# Reshaping a minibinder for very short patch repair endonuclease

The target was very short patch repair endonuclease from Alphaproteobacteria, a member of an enzyme family that nicks DNA at T:G mismatches.

Target sequence, possibly one domain of the protein: MVDRFSKEVRSKIMASITSKNTRPELAIRKGLHRMGFRYSLHSGRFRGHPDLLLPKYKAAIFIHGCYWHGHGCTETKPASSNKEYWGHKINRNRERDKNNQEAILAAGWRFLVIWECSIRRKGKIVLDEVIMQVAMWLKDNSISAEIYINQSSLIIAPLDLSQSQ

The binder was a helical miniprotein of 68 residues.

Starting sequence: DMEDYYYELGKQAYNVYEKIENDDETSPKEKKVAKQLLKAMKKYSPKQFMSFILYGDDDDFDFDLKNN

A model of the two together, with the target as the first chain:
């Protein structure tokens, strides 16, 4: 693996970024825990390593970076350099995400995707509204869905993978 | 916006690792890591690099720094 970044190197970069750069998945976990939800971080149950697993609700939660996972929202722009390389990388990530989601559905679970744009509006983290929507989604036994921002409104919408089933 | 967020994170990381590379008391192992990071930050945009750092996982080991 010549010229690849190891997990240790990535962790060191993350630790070196100080001040106001709190990891959204940790903040969401803490908020849900405060509300009485209990979750497992055992990522080995499903490929894709969901950020949260809630077996009581048969639910898997992913927190996706909008650029890295190819959301296509107004908060992501195409790469300006190395477009062919990054285009293939993003498409492979999208294919992997779909396959991971299909596996969750096949196991009789449901999933929720929380897009970065919903938690970093105008460069600020707006977590309380997202956490409340996640809690409602969990309790209402709703089908698989995604949370994102559209024109300043927080949206939670069903995610239909019918072509994948 | 998220472009400015990524730019600021990338700048913070660059400044930290530039200092590490130039510190005579930094171990050879740490200097090697710092050189690799600074090289990657010059090759890729802050959005590309920091998106991988923030949201990549173990399945993304094939982040190739030597071409493109």
């Amino acid at each position: 693996m010549v010229d690849r970044f190891s997990k240790e190197v990535r962790s060191k970069i993350m630790a070196s970024i100080t001040s106001k750069n709190t990891r959204p998945e940790l903040a969401i976990r803490k908020g849900l825990h405060r509300m009485g939800f209990r979750y497992s971080l055992h990522s080995g149950r499903f490929r894709g390593h969901p950020d949260l697993l809630l077996p009581k609700y048969k639910a898997a939660i992913f927190i996706h970076g909008c650029y890295w996972h190819g959301h296509g929202c107004t908060e992501t722009k195409p790469a300006s350099s190395n477009k062919e390389y990054w285009g293939h990388k993003i498409n492979r990530n999208r294919e992997r995400d779909k396959n991971n989601q299909e596996a969750i559905l096949a196991a009789g679970w449901r999933f929720l995707v929380i897009w970065e744009c919903s938690i970093r509006r105008k460069g600020k983290i707006v977590l309380d509204e997202v956490i409340m929507q996640v809690a409602m989604w969990l309790k209402d036994n709703s089908i698989s869905a995604e949370i994102y921002i559209n024109q300043s409104s927080l949206i939670i919408a069903p995610l239909d993978l019918s072509q994948s089933q | 916006d998220m472009e400015d967020y990524y730019y600021e994170l990338g700048k913070q990381a660059y400044n930290v690792y530039e200092k590490i590379e130039n510190d005579d008391e930094t171990s050879p192992k740490e200097k090697k890591v710092a050189k690799q990071l600074l090289k990657a930050m010059k090759k890729y945009s802050p959005k590309q690099f920091m998106s991988f750092i923030l949201y990549g996982d173990d399945d993304d080991f094939d982040f190739d720094l030597k071409n493109n």

The site on the target included a helix bearing F5, R10, I13 and I17, the aromatic residues Y67, W68, Y85 and W86, and charged residues such as E116 and R120. All structures and all gains or losses in binding were computed, and none was checked by experiment. Each round altered the working design, meaning the best one so far, and was judged against it.

## Round 1: Q12L

Introducing Q12L into the binder lowered its predicted affinity for the target. Q12, in the binder's first helix, had formed a hydrogen bond with target N21. Leucine has no side-chain donor or acceptor, which may explain the loss, although the variant could not be placed reliably on the target. Q12 stayed.

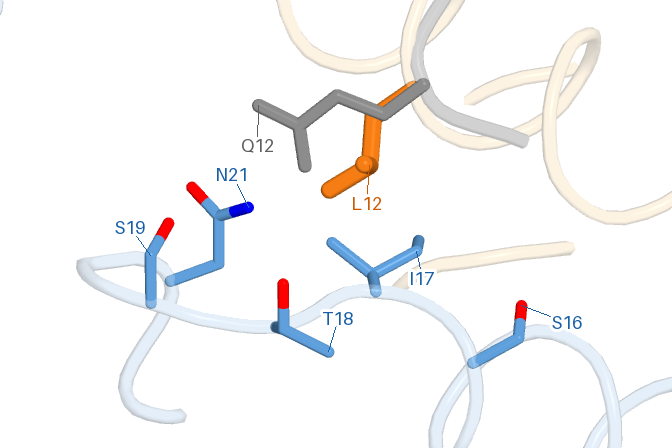
Q12L overlaid on the earlier pose near target I17 and N21, with the old side chain gray, the new one orange and target residues blue. The close-ups each come from a single predicted structure, whose polar contacts are dashed; the text goes by what most predictions agree on, which may be fewer bonds.

## Round 2: Q48D

With Q48D introduced, the binder's computed affinity fell. Q48, in its third helix, had rested against target Y67 and W86 and hydrogen-bonded to the backbone of S81. No dependable complex emerged, but aspartate is shorter, cannot donate that kind of bond and would probably bring a charge beside the aromatic rings. The change was dropped.

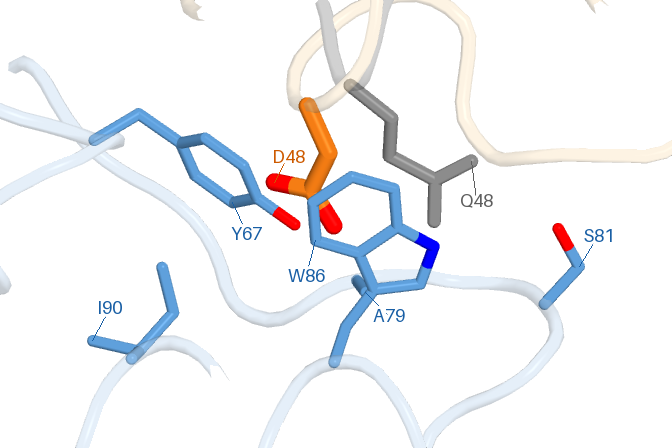
Q48D overlaid on the earlier pose, with target Y67, S81 and W86.

## Round 3: Y55M

For Y55M, predicted binding suffered. Binder Y55, also in the third helix, had nestled against target H64, G65 and W68 while hydrogen-bonding to E116. The variant's placement was uncertain. Methionine offers neither a flat ring nor a hydroxyl, so it probably could not fill both roles, and tyrosine was retained.

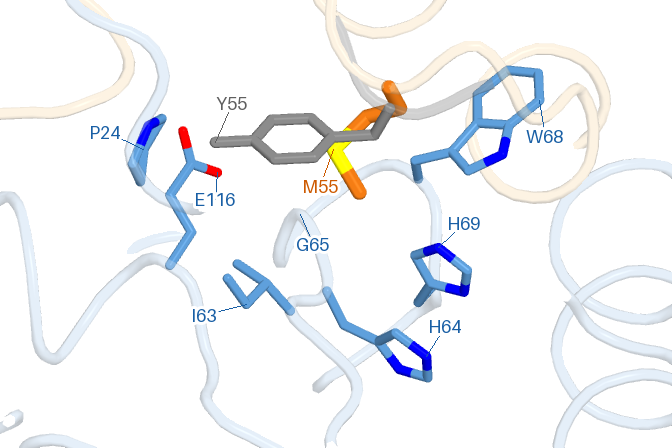
Y55M overlaid on the earlier pose, with target H64, G65, W68 and E116.

## Round 4: Y44F+D62E+L65M

Introducing Y44F+D62E+L65M lowered the modelled affinity. The binder's loop residue Y44 had leaned on target W86. In its fourth helix, D62 had grazed target Y85 and K89, and L65 had met target F5. Although each change was conservative, the variant had no clear binding geometry, and the loss could not be traced to any one of them. The set was discarded.

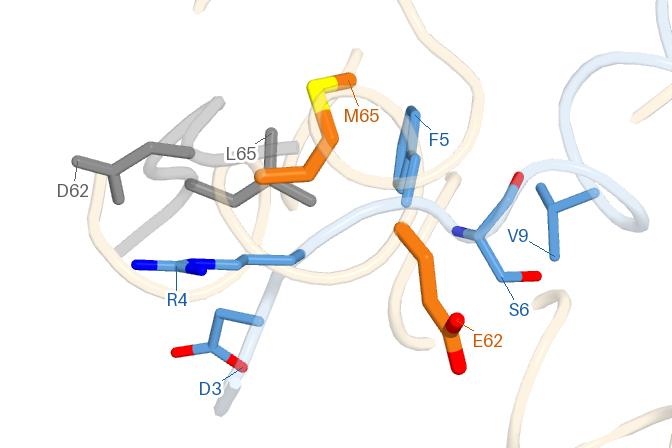
D62E+L65M overlaid on the earlier pose, with target D3, R4 and F5.

## Round 5: L65N

With L65N introduced, the expected affinity fell. Binder L65 had supplied a nonpolar surface for the ring of target F5. Asparagine is similar in size but polar, and presumably made a poorer partner, though no trustworthy structure was available to show it. Leucine remained.

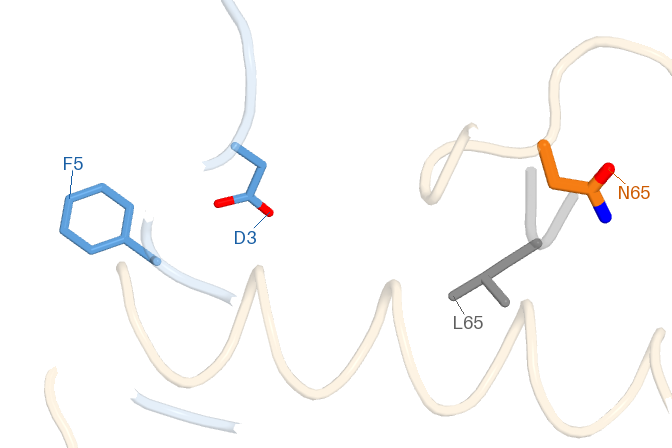
L65N beside target D3 and F5.

## Round 6: L9E

In the case of L9E, computed binding weakened. L9, in the binder's first helix, had lain against target I17 and N21. The new contacts could not be established, but shielding a carboxylate from water beside an isoleucine would probably be costly. The change was not kept.

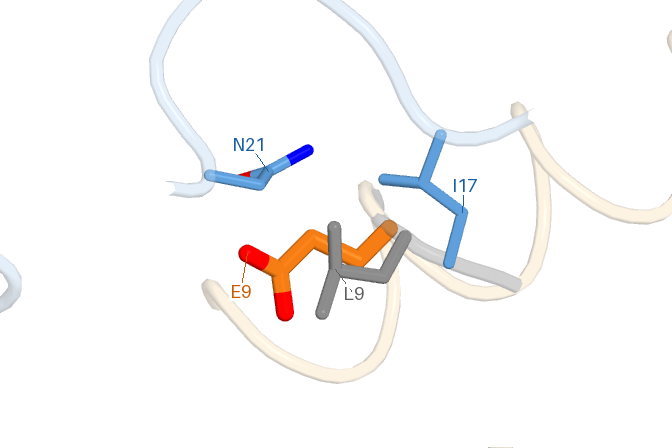
L9E overlaid on the earlier pose, with target I17 and N21.

## Round 7: L9W

Introducing L9W into the binder reduced its predicted affinity. Tryptophan preserved the hydrophobic character facing target I17 and N21 but added considerable bulk, and the complex was not modelled with confidence. Together with L9E, this suggested that the position needed both nonpolar character and moderate size. The starting sequence was still the working design.

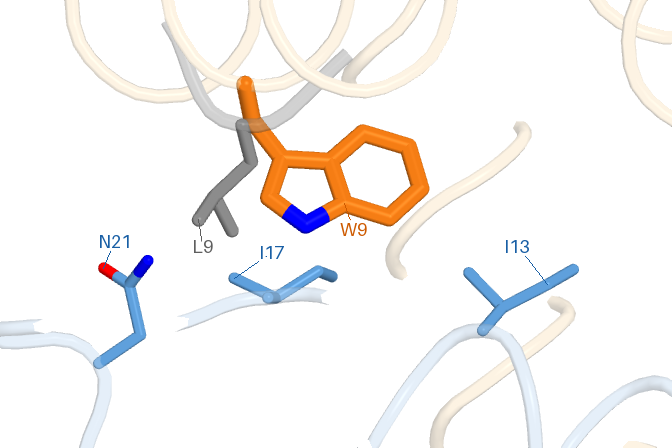
L9W overlaid on the earlier pose, with target I13, I17 and N21.

## Round 8: F52A

With F52A introduced, the binder's modelled affinity rose. F52, in the third helix, had touched target F5, R10 and W68. Alanine kept only the contact with W68, while binder D64 gained one with target Y85.

The contacts alone did not explain the gain. The large ring may have crowded this part of the interface, since touching several neighbors does not guarantee a comfortable fit. F52A entered the working design.

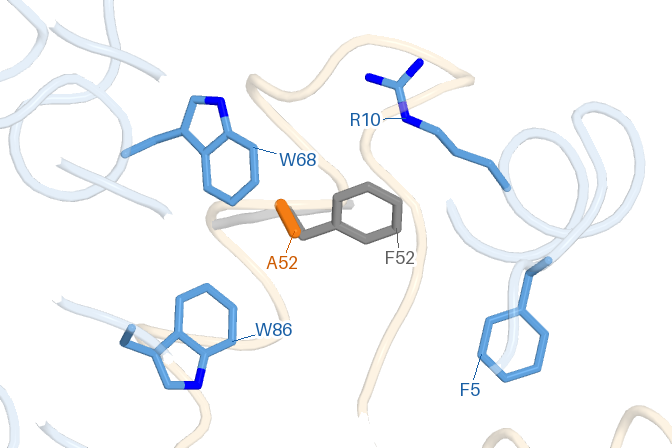
F52A among target F5, R10, W68 and W86.

## Round 9: Y6T+D59I+D62F

For Y6T+D59I+D62F, predicted binding suffered badly. Y6, in the binder's first helix, had hydrogen-bonded to target E116. In its fourth helix, D59 had brushed target R4, and D62 had shared a backbone hydrogen bond with target Y85. Threonine may have been too short to reach E116, or the new hydrophobic groups may have been left exposed. Without a reliable structure or separate tests, the cause stayed open. None was carried forward.

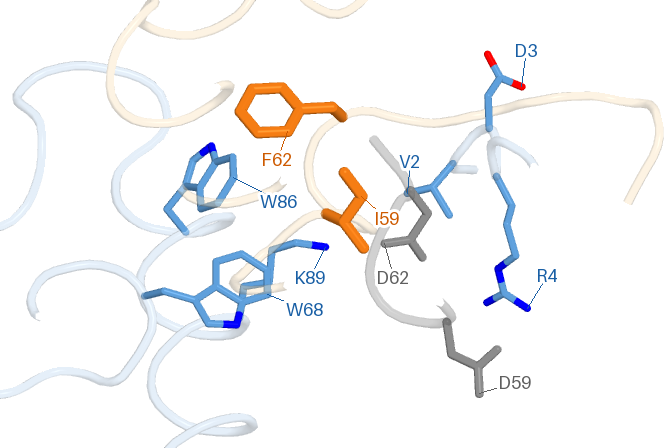
D59I+D62F overlaid on the earlier pose, with target R4, W68, W86 and K89.

## Round 10: D64V

Introducing D64V into the binder greatly raised its predicted affinity. D64, in the fourth helix, had sat against target Y85, whereas valine met target W86. A nonpolar side chain can cover an indole ring without the cost of dehydrating a charge, a likely reason for the gain.

The binder also shifted on the target. Its V16, K29 and Y44 picked up target I13, D3 and S81, respectively, while Y44 stopped packing against target N82 and Y85, and A52 left target W68. Some of the benefit may therefore have come from the overall fit. D64V joined F52A in the working design.

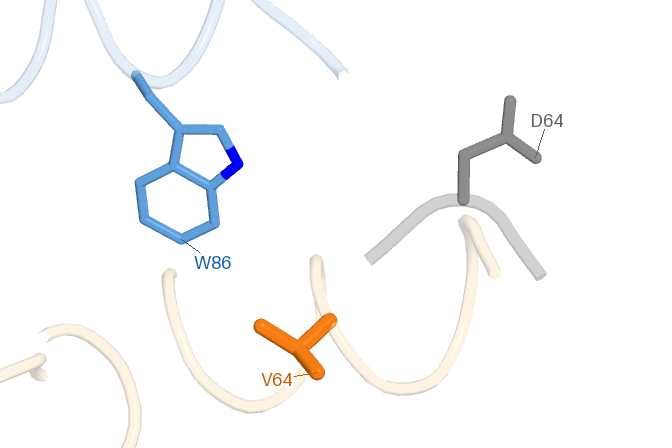
D64V beside target W86, with the previous binder overlaid on the new pose.

## Round 11: A13M+K29H+G56D

With A13M+K29H+G56D introduced, computed affinity fell sharply. Binder A13, in the first helix, had contacted target I17, and K29, in the second, had contacted target D3. The binder's loop residue G56 had only skimmed target W68. No convincing complex was obtained. Crowding at the two small residues or loss of positive charge near D3 could each have contributed, and all three changes were dropped.

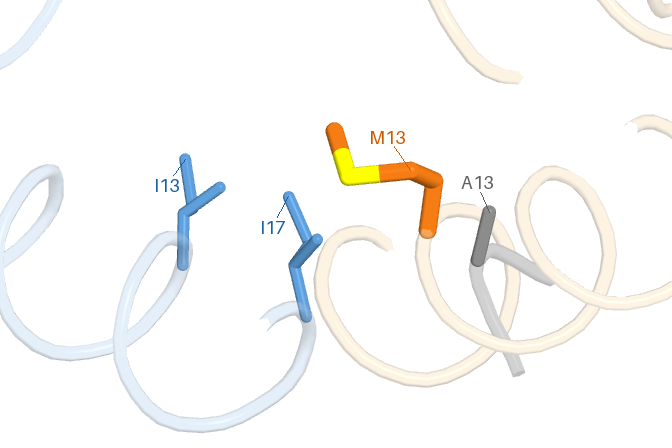
A13M beside target I13 and I17.

## Round 12: G56I

As for G56I, modelled binding was far weaker, and the variant's position was unresolved. The glycine's marginal contact with target W68 hardly accounted for so large a loss. It lay in the loop after the binder's third helix, where the turn may have required glycine's backbone freedom or lacked room for a side chain. That reading also fitted the set containing G56D. Glycine stayed.

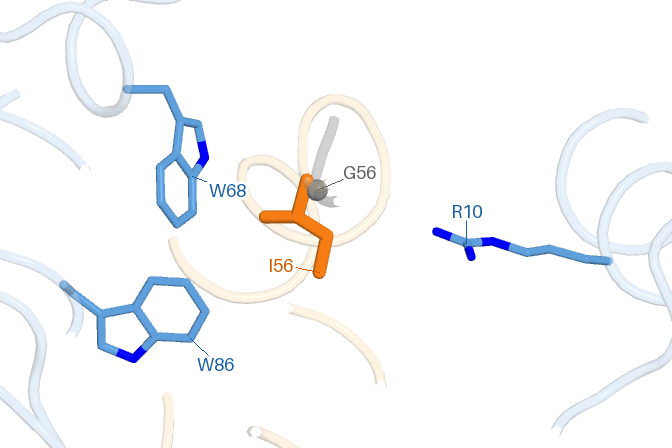
G56I near target R10, W68 and W86.

## Round 13: Y5E

Introducing Y5E lowered the binder's expected affinity by a wide margin. Y5, in the first helix, had packed against target N21 and R120 and hydrogen-bonded to R120. Glutamate still touched R120 but formed no salt bridge.

Elsewhere, binder Q12 lost target I17, and Y44 lost target S81 and a hydrogen bond to N82. New packing by binder A52 and Y55 apparently did not compensate. The arginine seemed better served by an aromatic face than by an opposite charge, and the change was rejected.

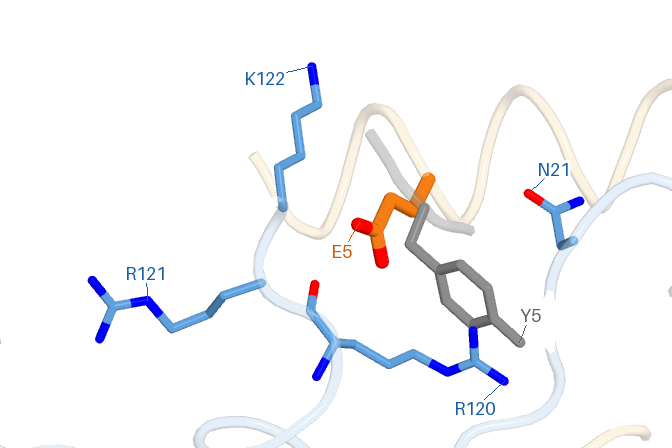
Y5E near target N21, R120, R121 and K122.

## Round 14: D59F

With D59F introduced, predicted affinity dropped steeply. Binder D59 had made only glancing contact with target Y85, and the variant gave no credible pose, so contacts left the result unexplained. Aspartate may have stabilized the beginning of the fourth helix or complemented the target's nearby positive charges. It was retained.

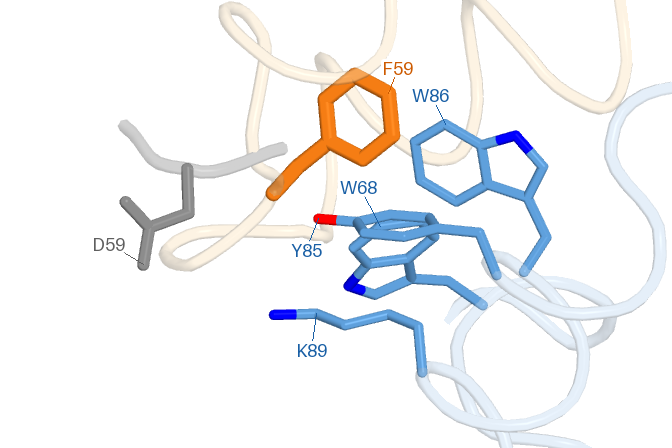
D59F overlaid on the earlier pose, with target W68, Y85, W86 and K89.

## Round 15: Y5F+Y44F+V64L

For Y5F+Y44F+V64L, computed binding improved. Binder F5 stayed against target R120, giving up the hydrogen bond and the contact with target N21. Binder Y44 had touched target S81 and W86 and hydrogen-bonded to N82 and W86, whereas F44 lay against N82, Y85 and W86. Binder L64 continued to cover target W86.

The pose moved as well. Binder V16 exchanged target I17 for K12, K29 reached target F5, and L9 and A13 lost target T18 and I17, respectively. Binder E30 came close to the like charge of target E8. Better nonpolar packing may have outweighed these costs, but this round could not credit any single change, and Y44F had also been in the losing set of round 4. All three entered the working design.

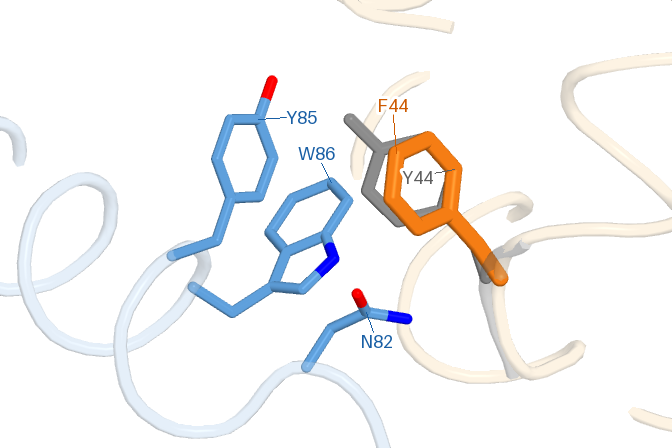
Y44F beside target N82, Y85 and W86, with the previous binder overlaid on the new pose.

## Round 16: F5Y

Introducing F5Y into the binder lowered its modelled affinity. Tyrosine recovered the contact with target N21 and the hydrogen bond to R120, and the binder shifted. Its A13 and I20 gained target I17 and I13, K29 moved from target F5 to D3, V16 lost target K12, and E30 drew away from target E8.

Several of these differences looked favorable, so they did not readily explain the loss. The hydroxyl may have steered the binder into a poorer overall fit. This reversal isolated a predicted advantage for phenylalanine in this background, and binder F5 stayed.

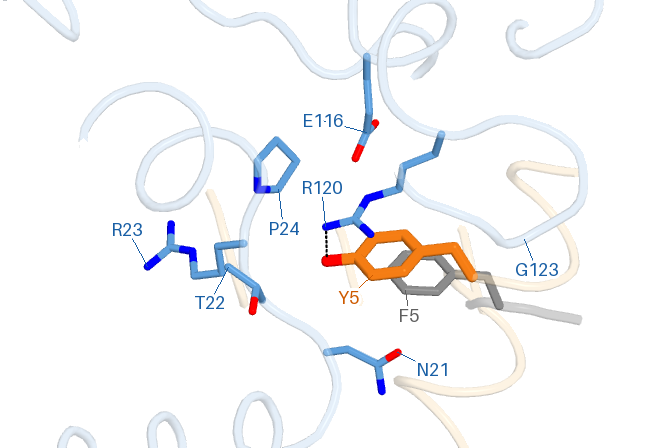
F5Y near target N21, E116 and R120.

## Round 17: F44M+D58W+D59M

With F44M+D58W+D59M introduced, the expected affinity fell heavily. Binder F44 had covered target N82, Y85 and W86. In the fourth helix, D58 had touched target V2 and K7 and formed a salt bridge with R10, while D59 had touched target V2. The variant could not be positioned with any certainty. Losing the ring, the salt bridge or the local negative charge could each have mattered, and the set was discarded.

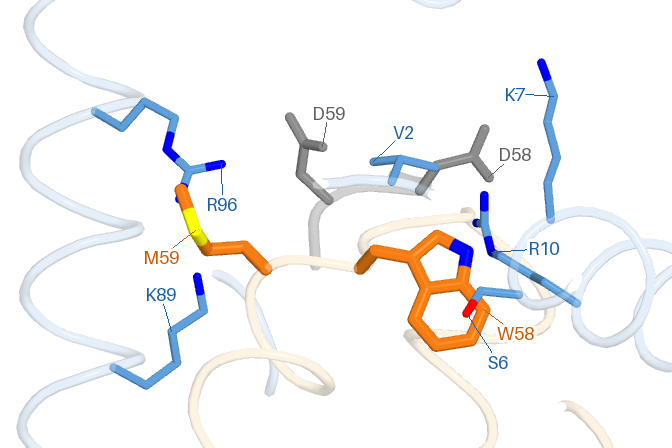
D58W+D59M overlaid on the earlier pose, with target V2, K7 and R10.

## Round 18: Y55H

In the case of Y55H, predicted binding suffered severely. Histidine kept the contact with target W68 but lost tyrosine's packing against H64, G65 and E116, along with the hydrogen bond to E116. Binder F44, Q48 and A52 also lost target Y85, W86 and W68, respectively, although M2, E30 and S51 gained contacts. As with methionine, the replacement probably lacked tyrosine's combination of a broad ring and a far-reaching hydroxyl. Y55 was kept.

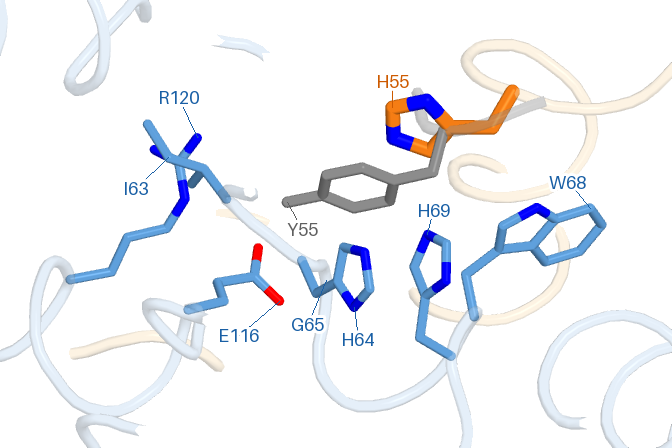
Y55H among target H64, G65, W68 and E116.

## The resulting design

The best design was the one from round 15, which carried Y5F+Y44F+F52A+D64L relative to the start. Its predicted binding was far better than that of the starting design, and its interface was modelled with confidence.

Final sequence: DMEDFYYELGKQAYNVYEKIENDDETSPKEKKVAKQLLKAMKKFSPKQFMSAILYGDDDDFDFLLKNN

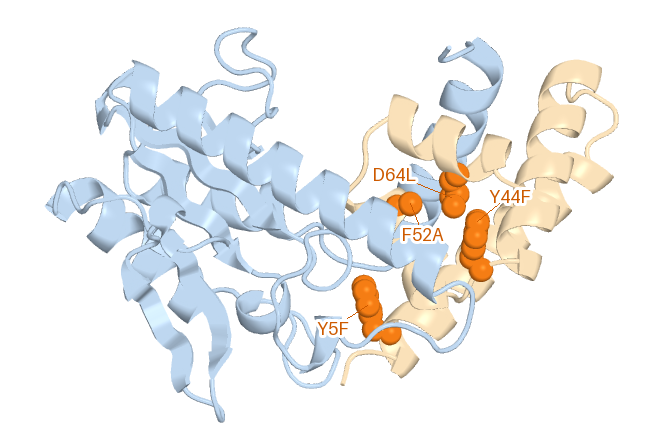
The whole final complex, with the target pale blue, the binder pale orange and the side chains that differ from the start as orange spheres.

## What this target wanted from a binder

The predictions favored nonpolar cover for target W86. At binder position 64, valine did far better than aspartate. L64 and F44 both met that tryptophan in the final design, though neither was tested alone. Against target W68, binder position 52 did better with alanine than with phenylalanine. Position 9 favored leucine beside target I17, and position 5 favored an aromatic ring against target R120, with phenylalanine ahead of tyrosine.

The favored polar residues had the reach to form specific hydrogen bonds: binder Y55 to target E116, and Q48 to the backbone of target S81. Glutamine at binder position 12, glycine at 56 and leucine at 65 also outranked their replacements. In the binder's acidic stretch, D58 paired with target R10 and D60 with target K89 and R96, although only the intervening D59 was changed on its own.

The predictions argued against acidic side chains at binder positions 5, 9, 48 and 64, bulky ones at 52 and 56, and tryptophan at 9. They also disfavored hydrophobic replacements for D59 and both alternatives tried for Y55.